Substitutions in a nanobody against a DUF2924 protein

The target is a DUF2924 domain-containing protein from Alphaproteobacteria.

Target sequence: MRADRDRPITGTRLLREWQGVEQVVTVTADGFEWQGRPYKSLSAIARAITGTRWNGWVFFGLRNHRGRT

Starting nanobody, numbered sequentially along the chain: QVQLQESGGGLVQPGGSLRLSCAASGSISDFADLGWYRQAPGKQRELVAAINGAGSTLYADSVKGRFTISRDNAKNTVYLQMNSLKPEDTAVYYCTAGAKDNDDEYWGQGTQVTVSS

Structure prediction before any mutation:
Amino acid sequence: MRADRDRPITGTRLLREWQGVEQVVTVTADGFEWQGRPYKSLSAIARAITGTRWNGWVFFGLRNHRGRT
Amino acid sequence: QVQLQESGGGLVQPGGSLRLSCAASGSISDFADLGWYRQAPGKQRELVAAINGAGSTLYADSVKGRFTISRDNAKNTVYLQMNSLKPEDTAVYYCTAGAKDNDDEYWGQGTQVTVSS
Repeated sequence: MRADRDRPITGTRLLREWQGVEQVVTVTADGFEWQGRPYKSLSAIARAITGTRWNGWVFFGLRNHRGRT
Repeated sequence: QVQLQESGGGLVQPGGSLRLSCAASGSISDFADLGWYRQAPGKQRELVAAINGAGSTLYADSVKGRFTISRDNAKNTVYLQMNSLKPEDTAVYYCTAGAKDNDDEYWGQGTQVTVSS
């Protein structure tokens, strides 16, 4: 079975600089952690960081689990 | 099903400019964000630029100041204006759209940009 290479593994740190501040997200077994708080999705974190809606995979510059066209 | 179609790629000399366009088959206001990735030979895909519904933008450090992303909701089109092009910008450029309610992304077929003497 082919693994989805775009999905980060538990323990991976995702980085994004936003307005001069580097934001760090840790991938956890149950989701994600940002600033010591758990989140279920990267999109929730991106909204918390920016105050506007983002797709979290786009915000952190990640390849999605698959392309859709 | 969303379809994204890129245009505007081509061969250009260093220092030149290109404008990429991406037409969507549906309303681009239905997405959280729209953007461009690129993939050069032997490298992984990287995010180039993205713009969300509120007009906030992201750029890769390597393109800041040279590239500008914009959107036209009435035309269902997103643009990438690429100025001061360098050979390092040579890649296939993909238009992308990020879903609002999950982590799905939609991708175009890609358009080749070649910056060479």

All structures and outcomes here are model predictions, and none has been measured in an experiment.

1. Is the interaction with the target likely to be reinforced by E105D in the nanobody's CDR3? Result: No, it is likely left about as is. Aspartate shortens the side chain and keeps the negative charge. The model cannot place the nanobody reliably with either residue, so there are no contacts to compare. The starting design remains the current lead.

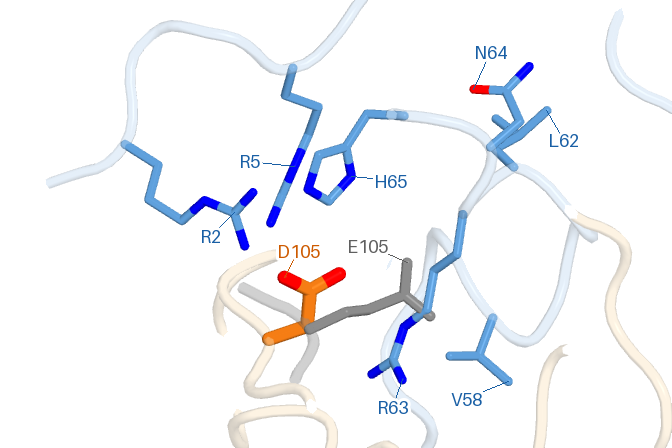
E105D near target V58, L62 and N64, with the old side chain in gray, the new one in orange and target residues in blue. These views use one predicted model apiece and draw its polar contacts as dashes; the text counts only contacts that most of the models share.

2. Does D33Q in CDR1 weaken or strengthen predicted binding? Result: It weakens it. Glutamine is longer than aspartate and uncharged. Neither design settles into a dependable position on the target, so contacts cannot explain the drop. D33 stays.

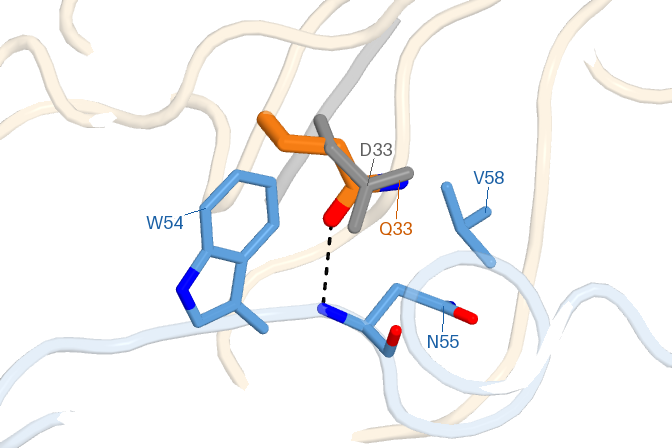
D33Q with target W54, N55 and V58.

3. What is the expected binding outcome of K100W in CDR3? Result: Probably improved binding. The nanobody now takes up a defined position, with W100 resting against target R53. An aromatic ring can lie along an arginine side chain, which may help settle the complex. This variant becomes the current lead.

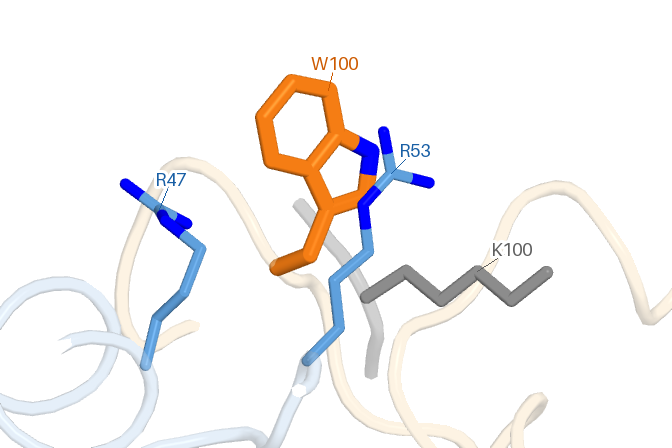
K100W with target R47 and R53.

4. What happens to predicted binding if we go with D33G+N52D? Result: It gets much weaker. In the current lead, binder D33 touches target W54, N55 and V58 and hydrogen-bonds to the N55 backbone. Binder N52, in CDR2, hydrogen-bonds to target T52 and the R53 backbone and lies against W54. The variant has no reliable placement. Glycine removes a bonding side chain and aspartate removes an amide donor, so either could be responsible. Both are dropped.

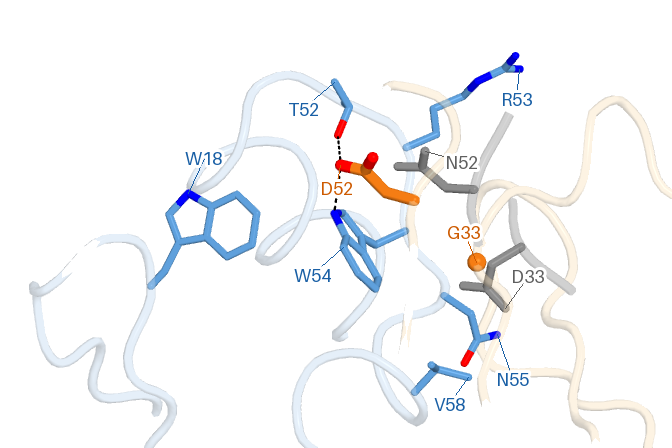
D33G+N52D with target T52, R53, W54 and N55.

5. Is the interaction likely to be reinforced by W100R? Result: No, it is likely undermined. The tryptophan contact with target R53 goes, and the binding position becomes uncertain again. Losing the ring may matter, as may setting one arginine beside another, but this variant cannot separate the two. The current lead keeps W100.

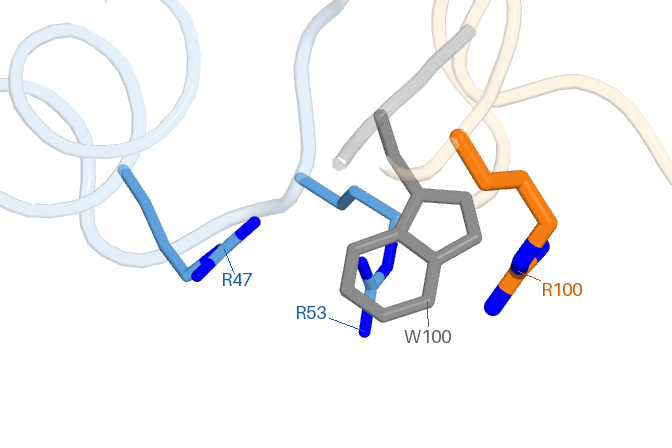
W100R with target R47 and R53.

6. Does A32D+Y106W weaken or strengthen predicted binding? Result: It weakens it. Binder A32, in CDR1, sits against target R53 and W54, while Y106 in CDR3 has no consistent partner. With both substitutions, the model no longer finds a trustworthy arrangement. A charged group may fit poorly in alanine's place, though the larger ring at 106 could also contribute. Neither is kept.

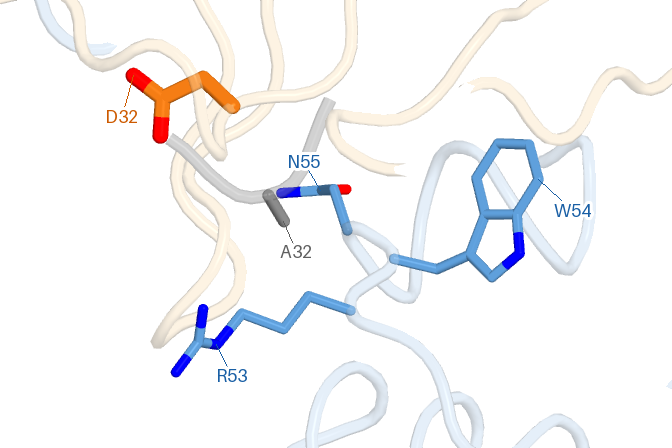
A32D with target R53, W54 and N55.

7. What is the expected binding outcome of W100Q? Result: Probably diminished binding. Glutamine still lies against target R53, but binder D103 loses its contacts with target S41 and L42, including a hydrogen bond to the L42 backbone. This suggests that position 100 affects how the rest of CDR3 sits. The current lead is unchanged.

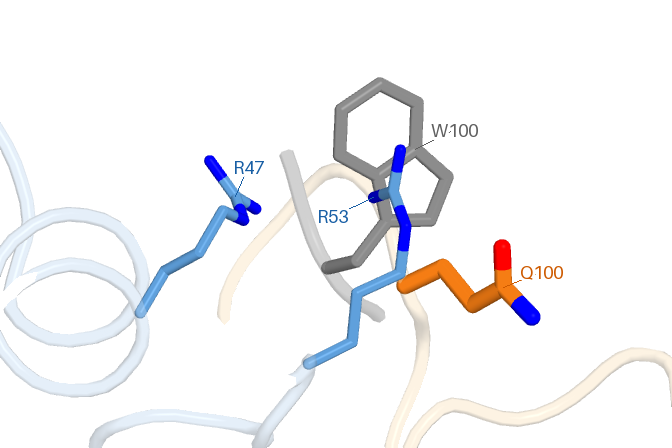
W100Q with target R47 and R53.

8. What happens to predicted binding if we go with E105I? Result: It improves. Glutamate only grazes target R2, N55, W57 and V58, whereas isoleucine fits against N64 and the helix residue V58. A branched hydrocarbon plausibly suits that valine better than a carboxylate does. Contacts also appear between binder L47 and target G61, binder A50 and target W54, and binder S56 and target W18. The current lead now carries K100W+E105I.

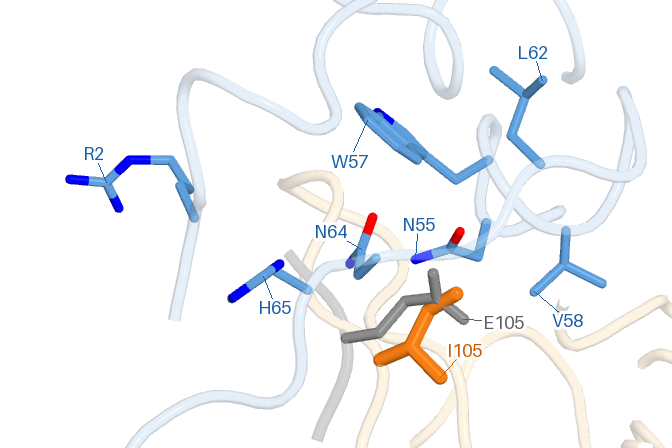
E105I with target W57, V58 and N64.

9. Is the interaction likely to be reinforced by T57R+I105F? Result: No, it is likely left much as it is. Binder position 57, in CDR2, stays at the margin of target W54. F105 trades isoleucine's partners for target W57 and H65, and forms a backbone-to-backbone hydrogen bond with R68. Elsewhere, binder W107 gains a contact with target G67, while binder L47 loses its contact with target G61, among other shifts. The gains and losses seem to balance, and neither substitution is adopted.

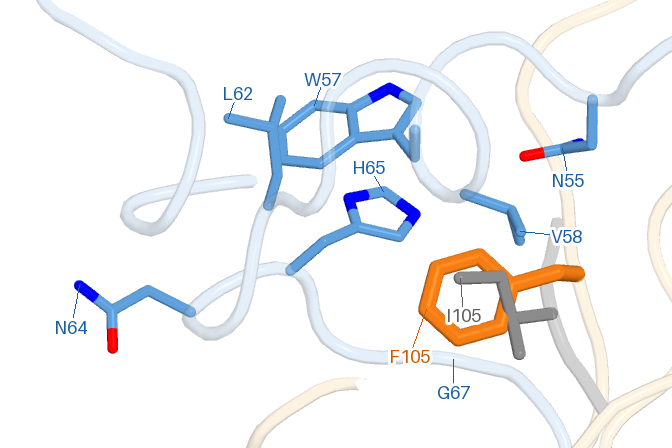
I105F with target W57, V58, N64 and H65.

10. Does I105P weaken or strengthen predicted binding? Result: It weakens it. Proline gives up the contacts with target V58 and N64 and finds no lasting replacement. Binder A50 leaves target W54, and the backbone of binder D104 loses its hydrogen bond to target N55. Proline is nonpolar too, but its short, rigid ring probably limits its reach and alters the neighboring backbone. I105 stays.

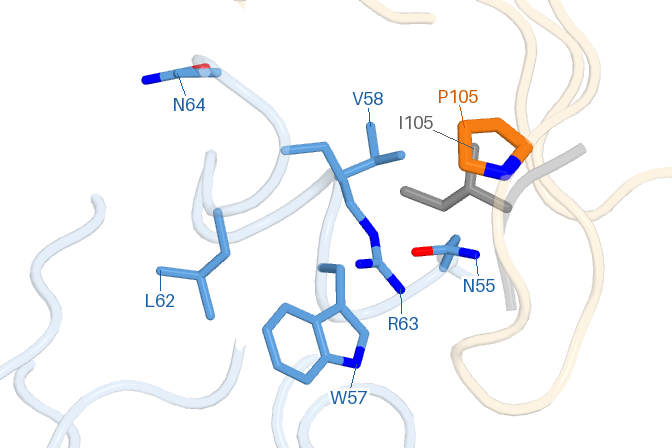
I105P with target N55, V58 and N64.

11. What is the expected binding outcome of I51W in CDR2? Result: Probably unchanged binding. Both residues only brush target W54, so the added bulk finds little use. Binder S56 gains a contact with target W54 and the W100 backbone bonds to target R47, but framework Q44 loses its hydrogen bond and contact with target R63. The current lead keeps I51.

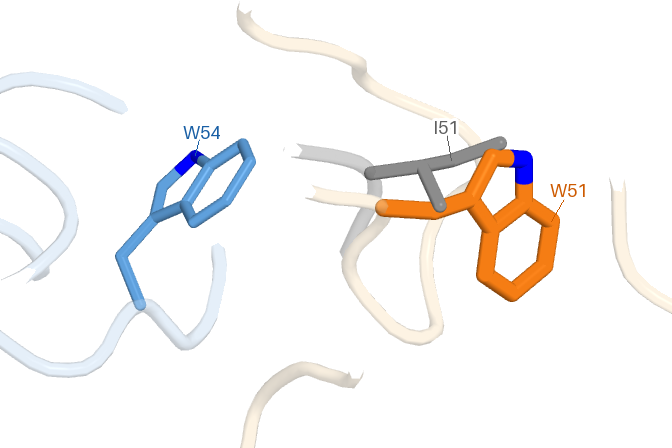
I51W with target W54.

12. What happens to predicted binding if we go with G98T in CDR3? Result: It gets weaker. Glycine hardly meets target N55, and threonine presses against it. Although binder S56 gains a contact with target W54, binder D104 loses its backbone hydrogen bond to target N55, and binder A32 loses touch with target R53 and W54. The new side chain appears to take up room that better interactions need. G98 stays.

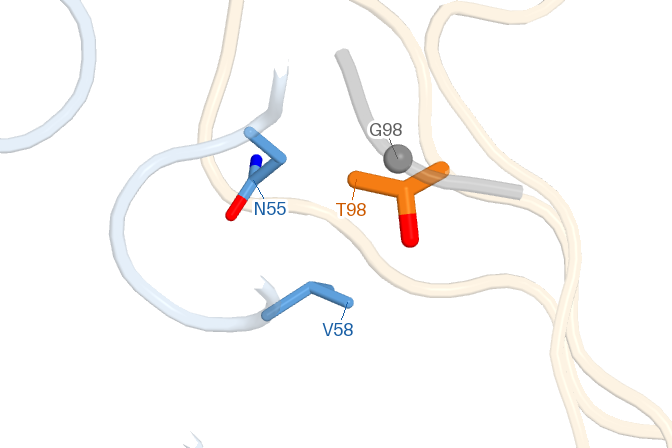
G98T with target N55 and V58.

13. Is the interaction likely to be reinforced by I51Y+G98S? Result: No, it is likely undermined. Binder Y51 remains peripheral to target W54, and framework R45 gains a contact with target R63. Like threonine, S98 meets target N55, and the D104 backbone bond to that residue disappears again. The repetition points toward crowding at 98, although serine is not tested alone. Both substitutions are dropped.

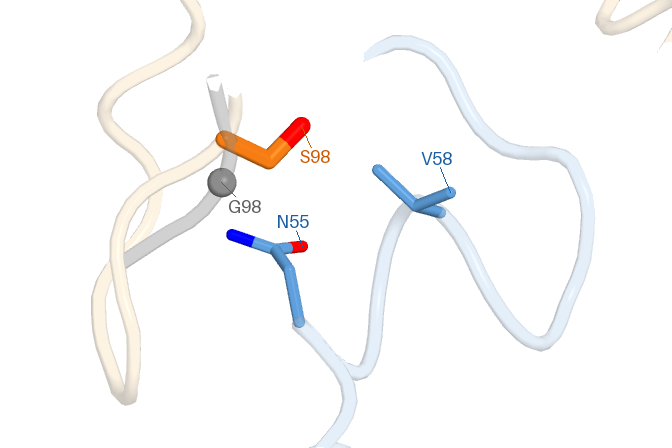
G98S with target N55 and V58.

14. Does G98E+W100T weaken or strengthen predicted binding? Result: It weakens it greatly. The variant puts a long, charged side chain where glycine skims target N55 and removes the ring beside target R53. No dependable pose remains. Other substitutions at each position have already hurt, so the loss cannot be assigned to just one. The current lead stands.

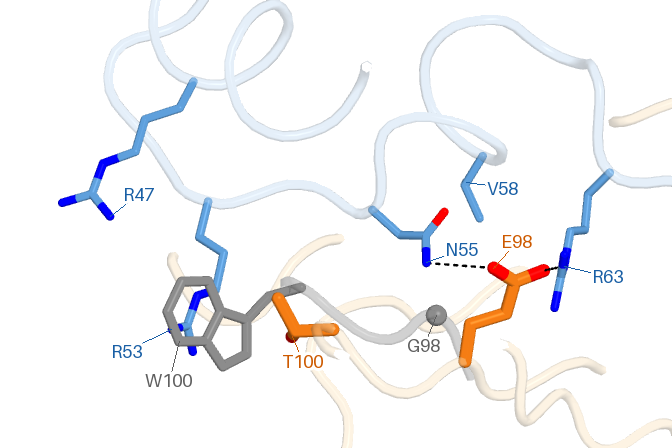
G98E+W100T with target R47, R53, N55 and V58.

15. What is the expected binding outcome of T57N? Result: Probably unchanged binding. Threonine and asparagine both make only glancing contact with target W18 and W54. Exchanging small polar residues at this edge seems to matter little, and the current lead keeps T57.

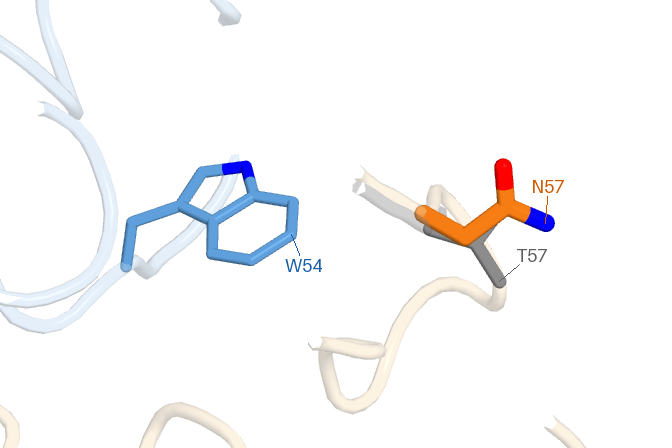
T57N with target W54.

16. What happens to predicted binding if we go with L58I+W100K? Result: It improves greatly. Binder I58, in CDR2, keeps leucine's partners: target R16, W18, W54 and F59. Its different branching may fit this largely aromatic patch better. K100 restores the starting residue and lies against target R53 despite their like charges. Binder D101 now forms a salt bridge with that arginine, perhaps offsetting the repulsion, and framework K64 forms one with target E17. Binder A32 adds a contact with target N55, while binder A50 leaves target W54 and binder I105 leaves target N64. Neither substitution is tested alone in this background, so the gain belongs to the pair. This variant becomes the current lead.

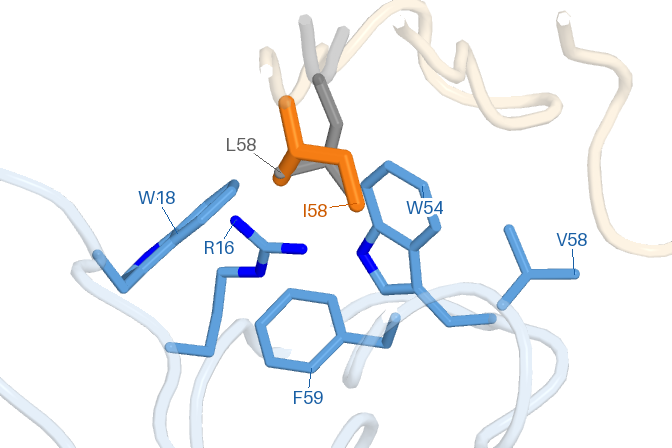
L58I with target R16, W18, W54 and F59.

17. Is the interaction likely to be reinforced by A32G? Result: No, it is likely undermined. Alanine nestles against target R53, W54 and N55, while glycine holds no stable contact. Binder D33 and L47 also lose touch with target V58. The close approach between the like charges of binder K100 and target R53 is relieved, but that apparently does not make up for the missing methyl group. A32 stays.

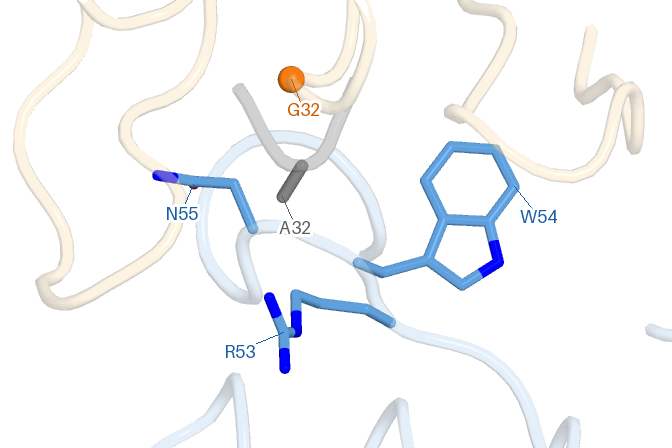
A32G with target R53, W54 and N55.

The best design overall is variant 16, which differs from the start only by L58I+E105I. It has a confidently modelled interface and is predicted to bind far better than the starting nanobody.

Final sequence: QVQLQESGGGLVQPGGSLRLSCAASGSISDFADLGWYRQAPGKQRELVAAINGAGSTIYADSVKGRFTISRDNAKNTVYLQMNSLKPEDTAVYYCTAGAKDNDDIYWGQGTQVTVSS

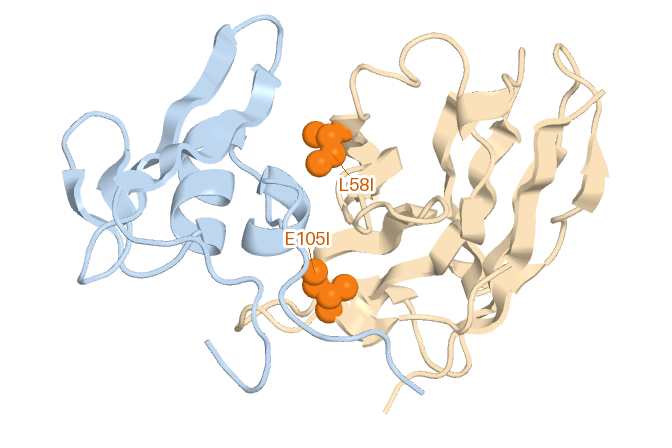
The final complex, with the target in pale blue, the nanobody in pale orange and the side chains that differ from the start as orange spheres.

What does this target want from a binder? The predictions favor a close fit around its T52–N55 loop, using a small side chain at binder A32 and hydrogen-bonding groups at D33 and N52. Glycine at binder 98 seems to leave room for CDR3, whose A99, N102 and D104 bond to target N55 through their backbones.

The predictions also favor nonpolar side chains at binder 105, against target V58, and at binder 58, against target W18, W54 and F59. Isoleucine fills both roles in the final design. Around these, binder D101 and K64 pair with target R53 and E17, while framework Y37, Q44, R45 and L47 meet the target's G61–R63 stretch. The preference at binder 100 appears to depend on context: tryptophan helps early, yet lysine is present in the best design.

The predictions argue against adding a side chain at binder 98, placing proline at 105, removing the methyl group at 32, or replacing D33. Substitutions at binder 51 and 57 bring no predicted gain.